# Shaping a minibinder against ferritin

The target is ferritin from Gammaproteobacteria: MLKTDMIDKLNEQMNLELYSSLLYQQMSAWCSYHSFEGAAAFLRRHAQEEMTHMQRLFDYLTDTGSLPRINAIASPFAEYASLDELFRQTYEHEQLINAKK

The starting minibinder is: DEIMTEEEAEFILKALEFIIEFAIYATDKPENDSPESKKIKKEFIDKINKLLEEFIEVIKKNRKKKEILELAKEIMKEIKKFVRKLGQ

The two are predicted to dock like this:
Amino acid sequence: MLKTDMIDKLNEQMNLELYSSLLYQQMSAWCSYHSFEGAAAFLRRHAQEEMTHMQRLFDYLTDTGSLPRINAIASPFAEYASLDELFRQTYEHEQLINAKK
Amino acid sequence: DEIMTEEEAEFILKALEFIIEFAIYATDKPENDSPESKKIKKEFIDKINKLLEEFIEVIKKNRKKKEILELAKEIMKEIKKFVRKLGQ
């Protein structure tokens, strides 16, 4: 049985992984729309990896007797001016996740 | 003088590696098959490998937050230059 503060932290991380999966899926759509097909495929694969990370945390919480809670999810930002902007936002997102861990 | 945990530093390293691969895939297109474009890619990869080696050495040595963040900024700057040269 996990302690309450550990449950809260794992649940928060699970939700961060879920949002990251959705964000990279959205970025993949942007790349495909602008004919960056290699980048689109790469980002789609990465979104699946993030979903796998989320699922592992979800399963761990369930297996240890907790109820995972999926929070309200903001729509990922879908409009990017350029690839350069996409890379900057990707780095900023990853640093936001790191700060919250 | 802040020291970053190994977990935080490894997270940044993984994020940078992801963005480097992303940049390589985003510029991998027929328009970039010229000798000049191949030279730009090689120079980028060589520079990135050197910076990643420095990053890993800082992780092993002292994990000073300032050094890690400065290397991360330099890597992102090189990615930006690369994408501007070969991207759309």
């Amino acid at each position: 049985m996990l302690k309450t503060d550990m449950i809260d932290k794992l649940n928060e991380q699970m939700n961060l992984e879920l949002y990251s999966s959705l964000l990279y899926q959205q970025m993949s759509a942007w790349c495909s729309y602008h004919s960056f097909e290699g980048a689109a495929a790469f980002l789609r694969r990465h979104a699946q990896e993030e979903m796998t990370h989320m699922q592992r945390l979800f399963d761990y919480l369930t297996d240890t007797g907790s109820l995972p809670r999926i929070n309200a999810i903001a729509s990922p930002f879908a409009e990017y001016a350029s690839l350069d902007e996409l890379f900057r936002q990707t780095y900023e997102h990853e640093q936001l996740i790191n700060a919250k861990k | 003088d802040e020291i970053m945990t190994e977990e935080e530093a490894e997270f940044i390293l993984k994020a940078l590696e992801f963005i480097i691969e992303f940049a390589i895939y985003a510029t991998d297109k027929p328009e970039n098959d010229s000798p000049e474009s191949k030279k730009i890619k090689k120079e980028f990869i060589d520079k990135i490998n050197k910076l990643l080696e420095e990053f890993i050495e800082v992780i092993k040595k002292n994990r000073k937050k300032k050094e890690i963040l400065e290397l991360a900024k330099e890597i992102m700057k090189e990615i930006k230059k690369f994408v501007r040269k070969l991207g759309q």

All structures and effects on binding here are a prediction model's guesses, presumably reasonable but not measured.

## Helices 1 and 3 against the target's aromatic residues

What does A to G at position 26 do to the binder?

The mutant scores below the baseline, meaning the best design so far, and the replacement is dropped. Binder A26, in helix 1, only grazes target F36, A39, L83 and F87, yet with glycine the binder cannot be placed reliably. Glycine's flexibility may weaken the helix.

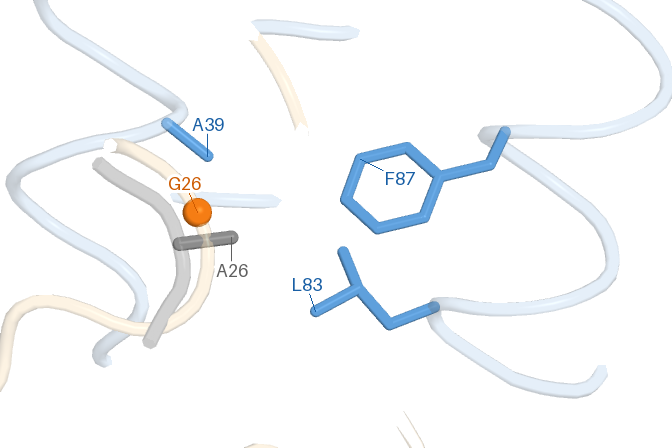
A to G at position 26, with the old side chain in gray, the new one in orange, and target A39, L83 and F87 in blue. Here and below, any dashes link polar atoms that lie close in one sampled model; the description keeps to bonds found in a majority of the models.

How do I to L at position 12 and F to L at position 18 fare together?

The pair scores below the baseline. Binder I12 rests on target Q95, and binder F18 sits among target Y24, F42, H46 and T90, whereas the mutant's placement is uncertain. Leucine may be a poor substitute for a flat ring among aromatic neighbours, though either replacement could be responsible.

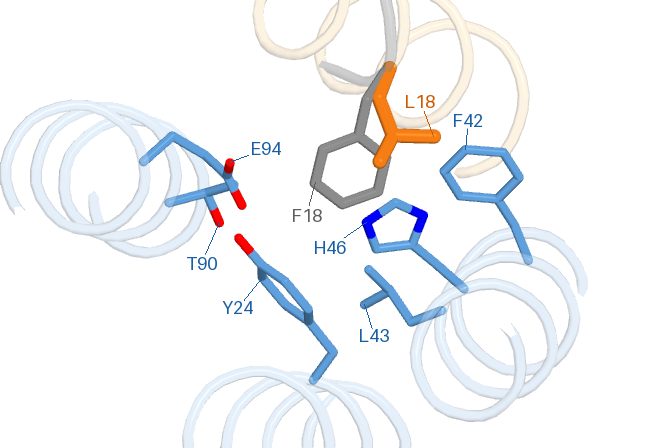
F to L at position 18, overlaid on the earlier pose beside target Y24, F42, H46 and T90.

What about F to Y at position 18 alone?

This scores below the baseline, and the model finds no dependable binding pose. Tyrosine keeps the ring but adds a hydroxyl, which may be hard to bury where binder F18 meets target Y24, F42, H46 and T90.

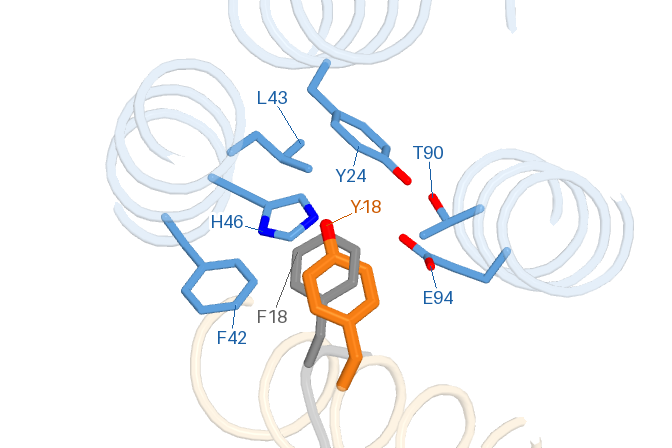
F to Y at position 18, with target Y24, F42, L43, H46, T90 and E94.

What follows from M to R at position 76?

The mutant scores below the baseline, which remains the starting design. Binder M76 reaches from helix 3 to target F87 and Y91, but with arginine the complex is poorly defined. A charged group probably suits these rings less well than nonpolar methionine does.

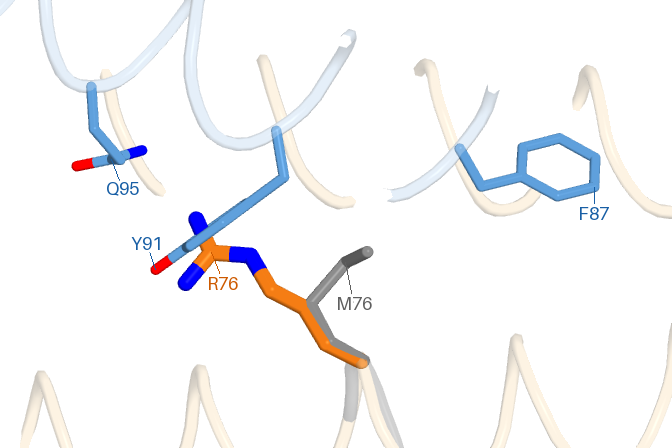
M to R at position 76, overlaid on the earlier pose beside target F87, Y91 and Q95.

## Helix 1, from target N98 to target F42

How does the binder respond to F to A at position 11?

It scores far above the baseline, and this mutant takes over that role. Binder F11 lies against target E94, I97, N98 and K101, while A11 touches target N98 and A99 and makes a backbone hydrogen bond to N98. Binder K14 now also reaches target N98, and binder A15 gains target Y91 and Q95. Removing the bulky ring seems to let helix 1 settle closer.

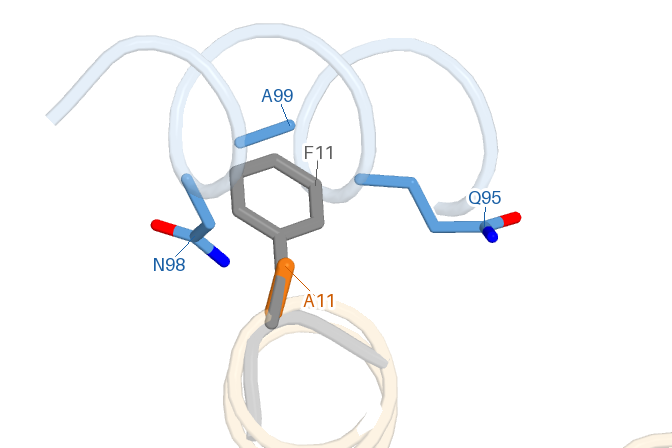
F to A at position 11 near target Q95, N98 and A99, with the earlier binder overlaid on the mutant's pose.

What happens with E to L at position 21 plus F to V at position 22?

This mutant scores far below the baseline. Binder position 21 touches target F42 either way. Binder F22, however, nestles among target A39, F42, L43, L86, F87 and T90, and valine only skims part of that patch. The binder shifts: its E8 and A11 meet target Y91, and A11 leaves target N98 and A99. An underfilled hydrophobic pocket is the likelier cause, although neither replacement is tested alone.

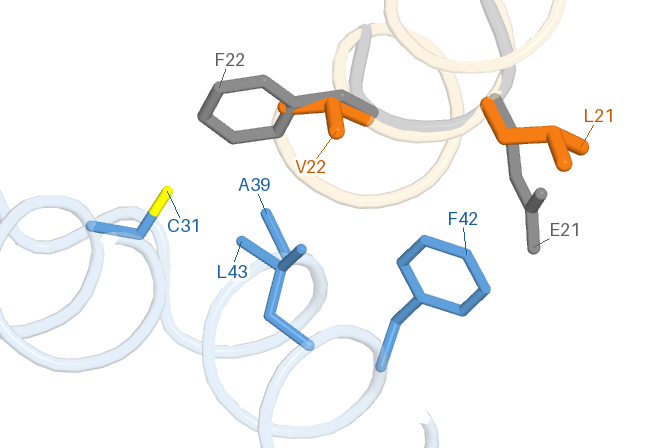
E to L at position 21 and F to V at position 22 near target C31, A39, F42 and L43, with the earlier binder overlaid on the mutant's pose.

## Around target F36, F87 and Y91

Where does V to L at position 83 leave the design?

It scores above the baseline, so the leucine is carried forward. Binder V83 touches target L83 and F87, while leucine keeps only F87. Elsewhere, binder I12 gains target Q95 and binder I79 loses target F87. The longer side chain may fit the ring better, but the contacts do not clearly explain the gain.

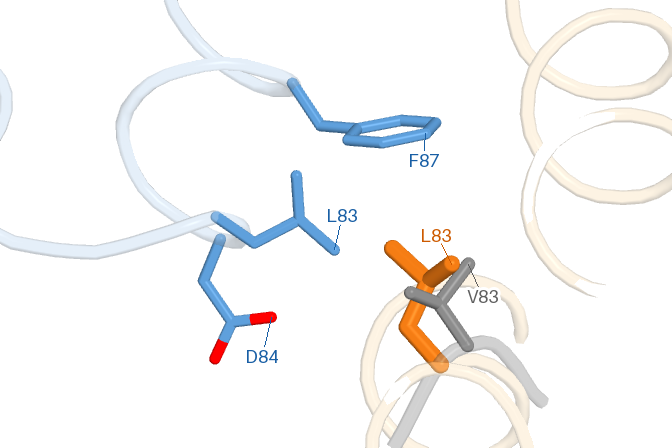
V to L at binder position 83, with target L83, D84 and F87.

What is the effect of A to M at position 26?

The result scores far below the baseline. Binder A26 now rests on target A39, and methionine adds target F36 and F87. Despite other new contacts, including a salt bridge from binder K80 to target D84, binder A11 loses its hydrogen bond, binder I19 leaves target F87, and binder R84 loses its salt bridge to target D84. The added bulk may lever the helix out of position.

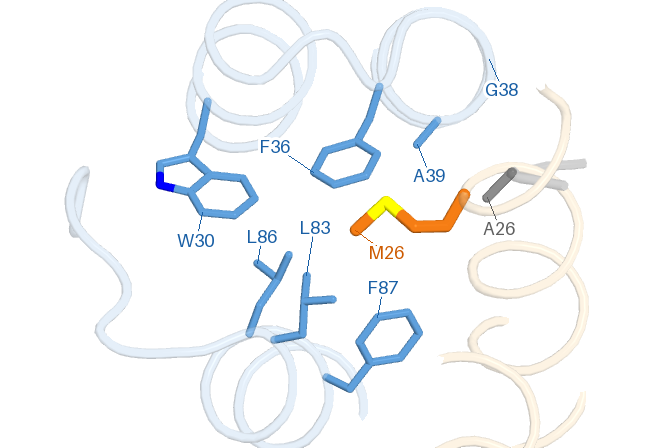
A to M at position 26, with target residues including F36, A39, L83 and F87.

How about L to Y at position 16 with Q to M at position 88?

Together they score far below the baseline. Binder position 16 stays against target Y91. At the binder's tail, methionine meets target F36 and L83, where glutamine hardly reaches F36, but the salt bridge between binder R84 and target D84 disappears. That loss or crowding by tyrosine might explain the drop, and the two cannot be separated here.

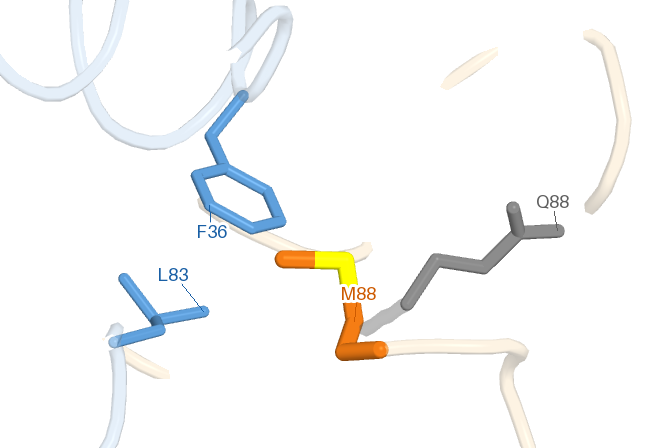
Q to M at position 88, with target F36 and L83.

## Along target Y91 to A99

What does A to F at position 11 do, now that the binder carries L83?

Restoring the ring scores far below the baseline. Binder A11's hydrogen bond and close fit at target N98 and A99 give way to an uncertain pose, supporting the idea that this spot needs a small side chain.

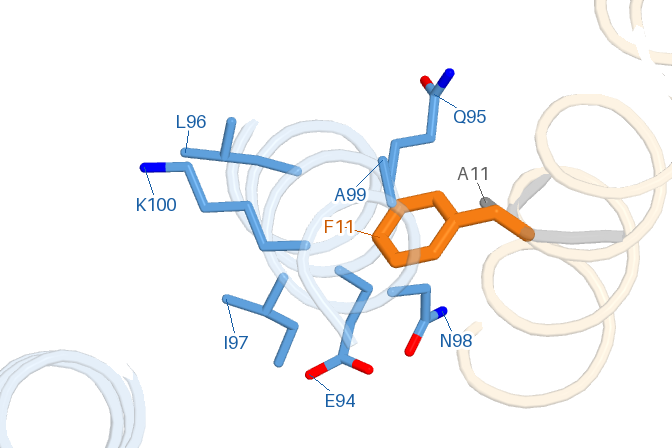
A to F at position 11, overlaid on the earlier pose beside target E94 through K100.

And A to L at position 15, one helical turn along?

This mutant also scores far below the baseline. Binder A15 tucks against target Y91, E94 and Q95, and with leucine no convincing arrangement emerges. There is probably room for little more than a methyl group between the helices.

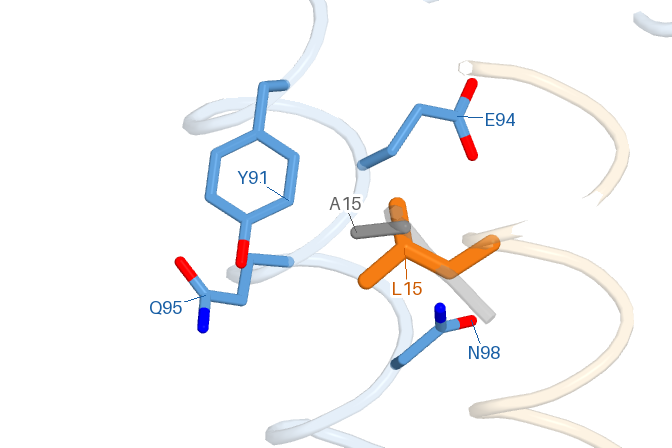
A to L at position 15, with target Y91, E94, Q95 and N98.

## The edge of the interface and a binder loop

What comes of Y to A at position 25 combined with G to L at position 87?

The mutant scores above the baseline, and both replacements are kept. Binder Y25 touches target F42 and R45, whereas alanine touches only F42, and binder F18 gains target Y24. Binder position 87 just brushes target F36 and L83 in either form. Trimming the ring may ease packing, or replacing glycine may steady helix 3, but neither can be credited alone.

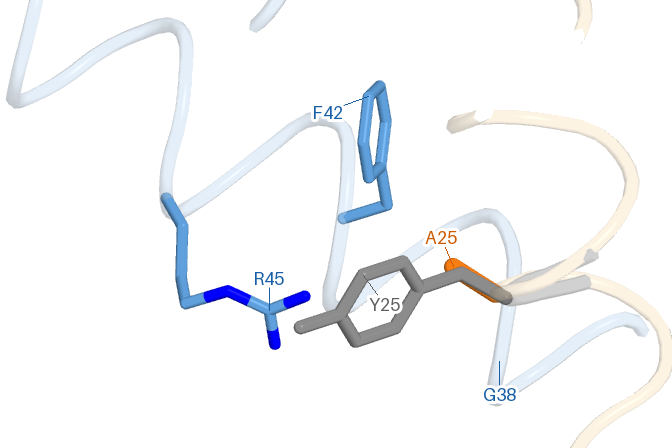
Y to A at position 25, with target G38, F42 and R45.

Does S to T at position 34 change anything?

It scores about level with the baseline and is not adopted. Neither residue in this binder loop makes lasting contact with the target, which probably explains why so mild a replacement matters little.

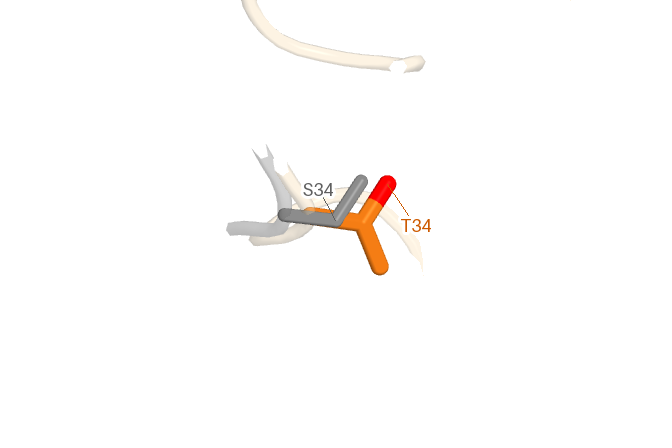
S to T at position 34, with no target residue near enough to draw.

## Helix 1 beside target F87, A39 and F42

How does A to F at position 23 turn out?

The mutant scores below the baseline. Both side chains touch target F87, and binder L83 picks up target D84. The ring itself finds no new partner, so it may merely crowd a space that alanine already fills.

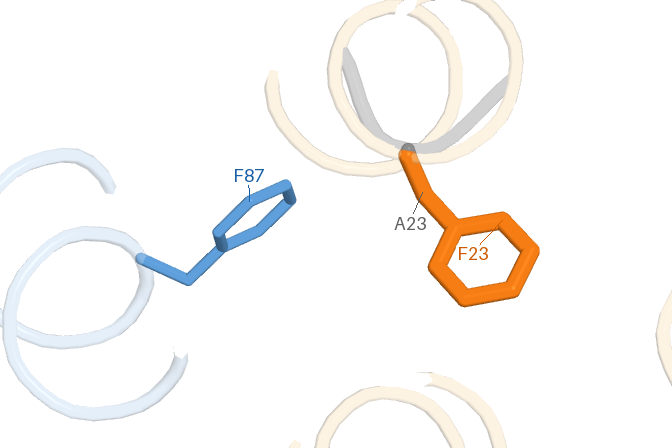
A to F at position 23, with target F87.

What if the replacement is instead A to E at position 23?

Glutamate scores far below the baseline, although the contact with target F87 persists. Burying a negative charge against a nonpolar ring is probably costlier than added bulk alone.

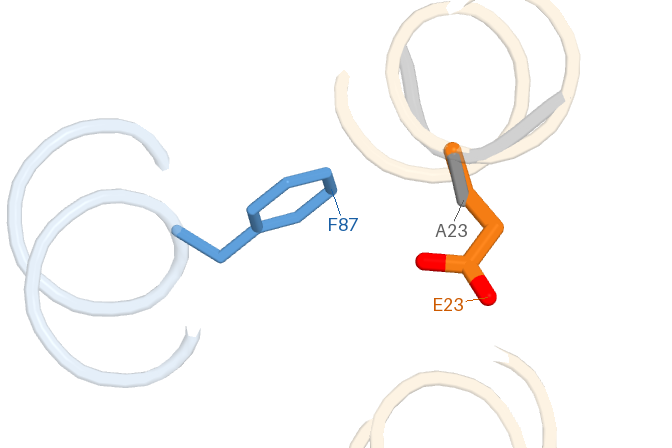
A to E at position 23, with target F87.

What happens with A to Y at position 26?

This one scores far below the baseline. Tyrosine extends beyond target A39 to target F36, L83 and F87. New contacts elsewhere include a backbone hydrogen bond from binder A25 to target A39 and a salt bridge from binder K80 to target D84. Yet, as with methionine, binder A11 loses its hydrogen bond to target N98, suggesting that bulk here unseats the other end of the helix.

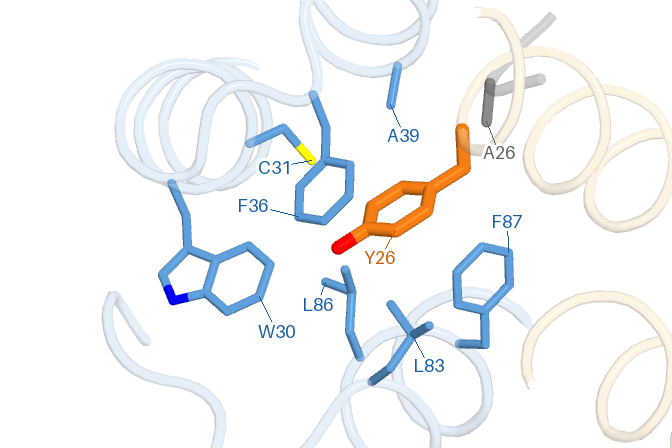
A to Y at position 26, with target residues including F36, A39, L83 and F87.

How do I to A at position 12 and A to L at position 25 perform as a pair?

They score far below the baseline. Binder I12 leans on target Q95, while alanine scarcely reaches target Y91 or Q95. Binder position 25 keeps its contact with target F42. Lost packing at position 12, extra bulk at position 25, or both could be responsible.

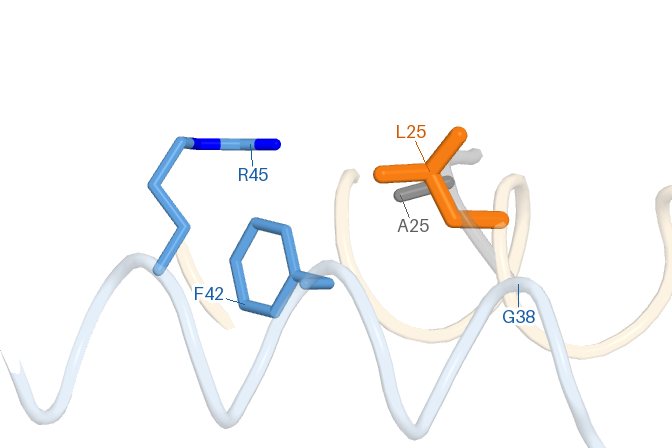
A to L at position 25, with target G38, F42 and R45.

## The interface as a whole

The best design scores far above the start. It carries F to A at position 11, Y to A at position 25, V to L at position 83 and G to L at position 87.

Its sequence is: DEIMTEEEAEAILKALEFIIEFAIAATDKPENDSPESKKIKKEFIDKINKLLEEFIEVIKKNRKKKEILELAKEIMKEIKKFLRKLLQ

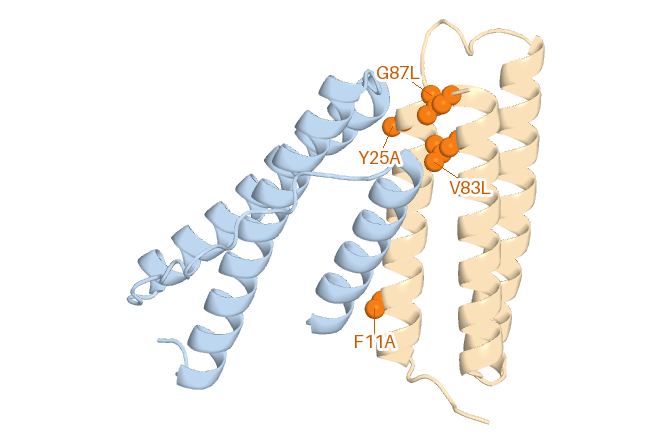
The whole final complex, with the target in pale blue, the binder in pale orange and the side chains that differ from the start as orange spheres.

The predictions favor a hydrophobic core on binder helix 1, with F18 against target Y24, F42 and H46, I19 against target F87 and Y91, and F22 filling the patch around target L43 and L86. Binder helix 3 supports it with nonpolar M76, I79 and L83 on target Y91 and F87, and with a salt bridge from binder R84 to target D84.

Around that core, they favor alanine at binder positions 11, 15, 23 and 26, apparently so that the helix can lie close and keep its hydrogen bond to target N98. Binder I12, F22, A25 and L87 also belong to the favored design, though their evidence comes only from paired replacements.

For stronger predicted binding, avoid bulk at those alanines, glycine at position 26, glutamate at 23, arginine at 76, a hydroxyl on the ring at 18, and shrinking the core phenylalanines. Extra local contacts appear to be worth little when they disturb the fit of the whole helix.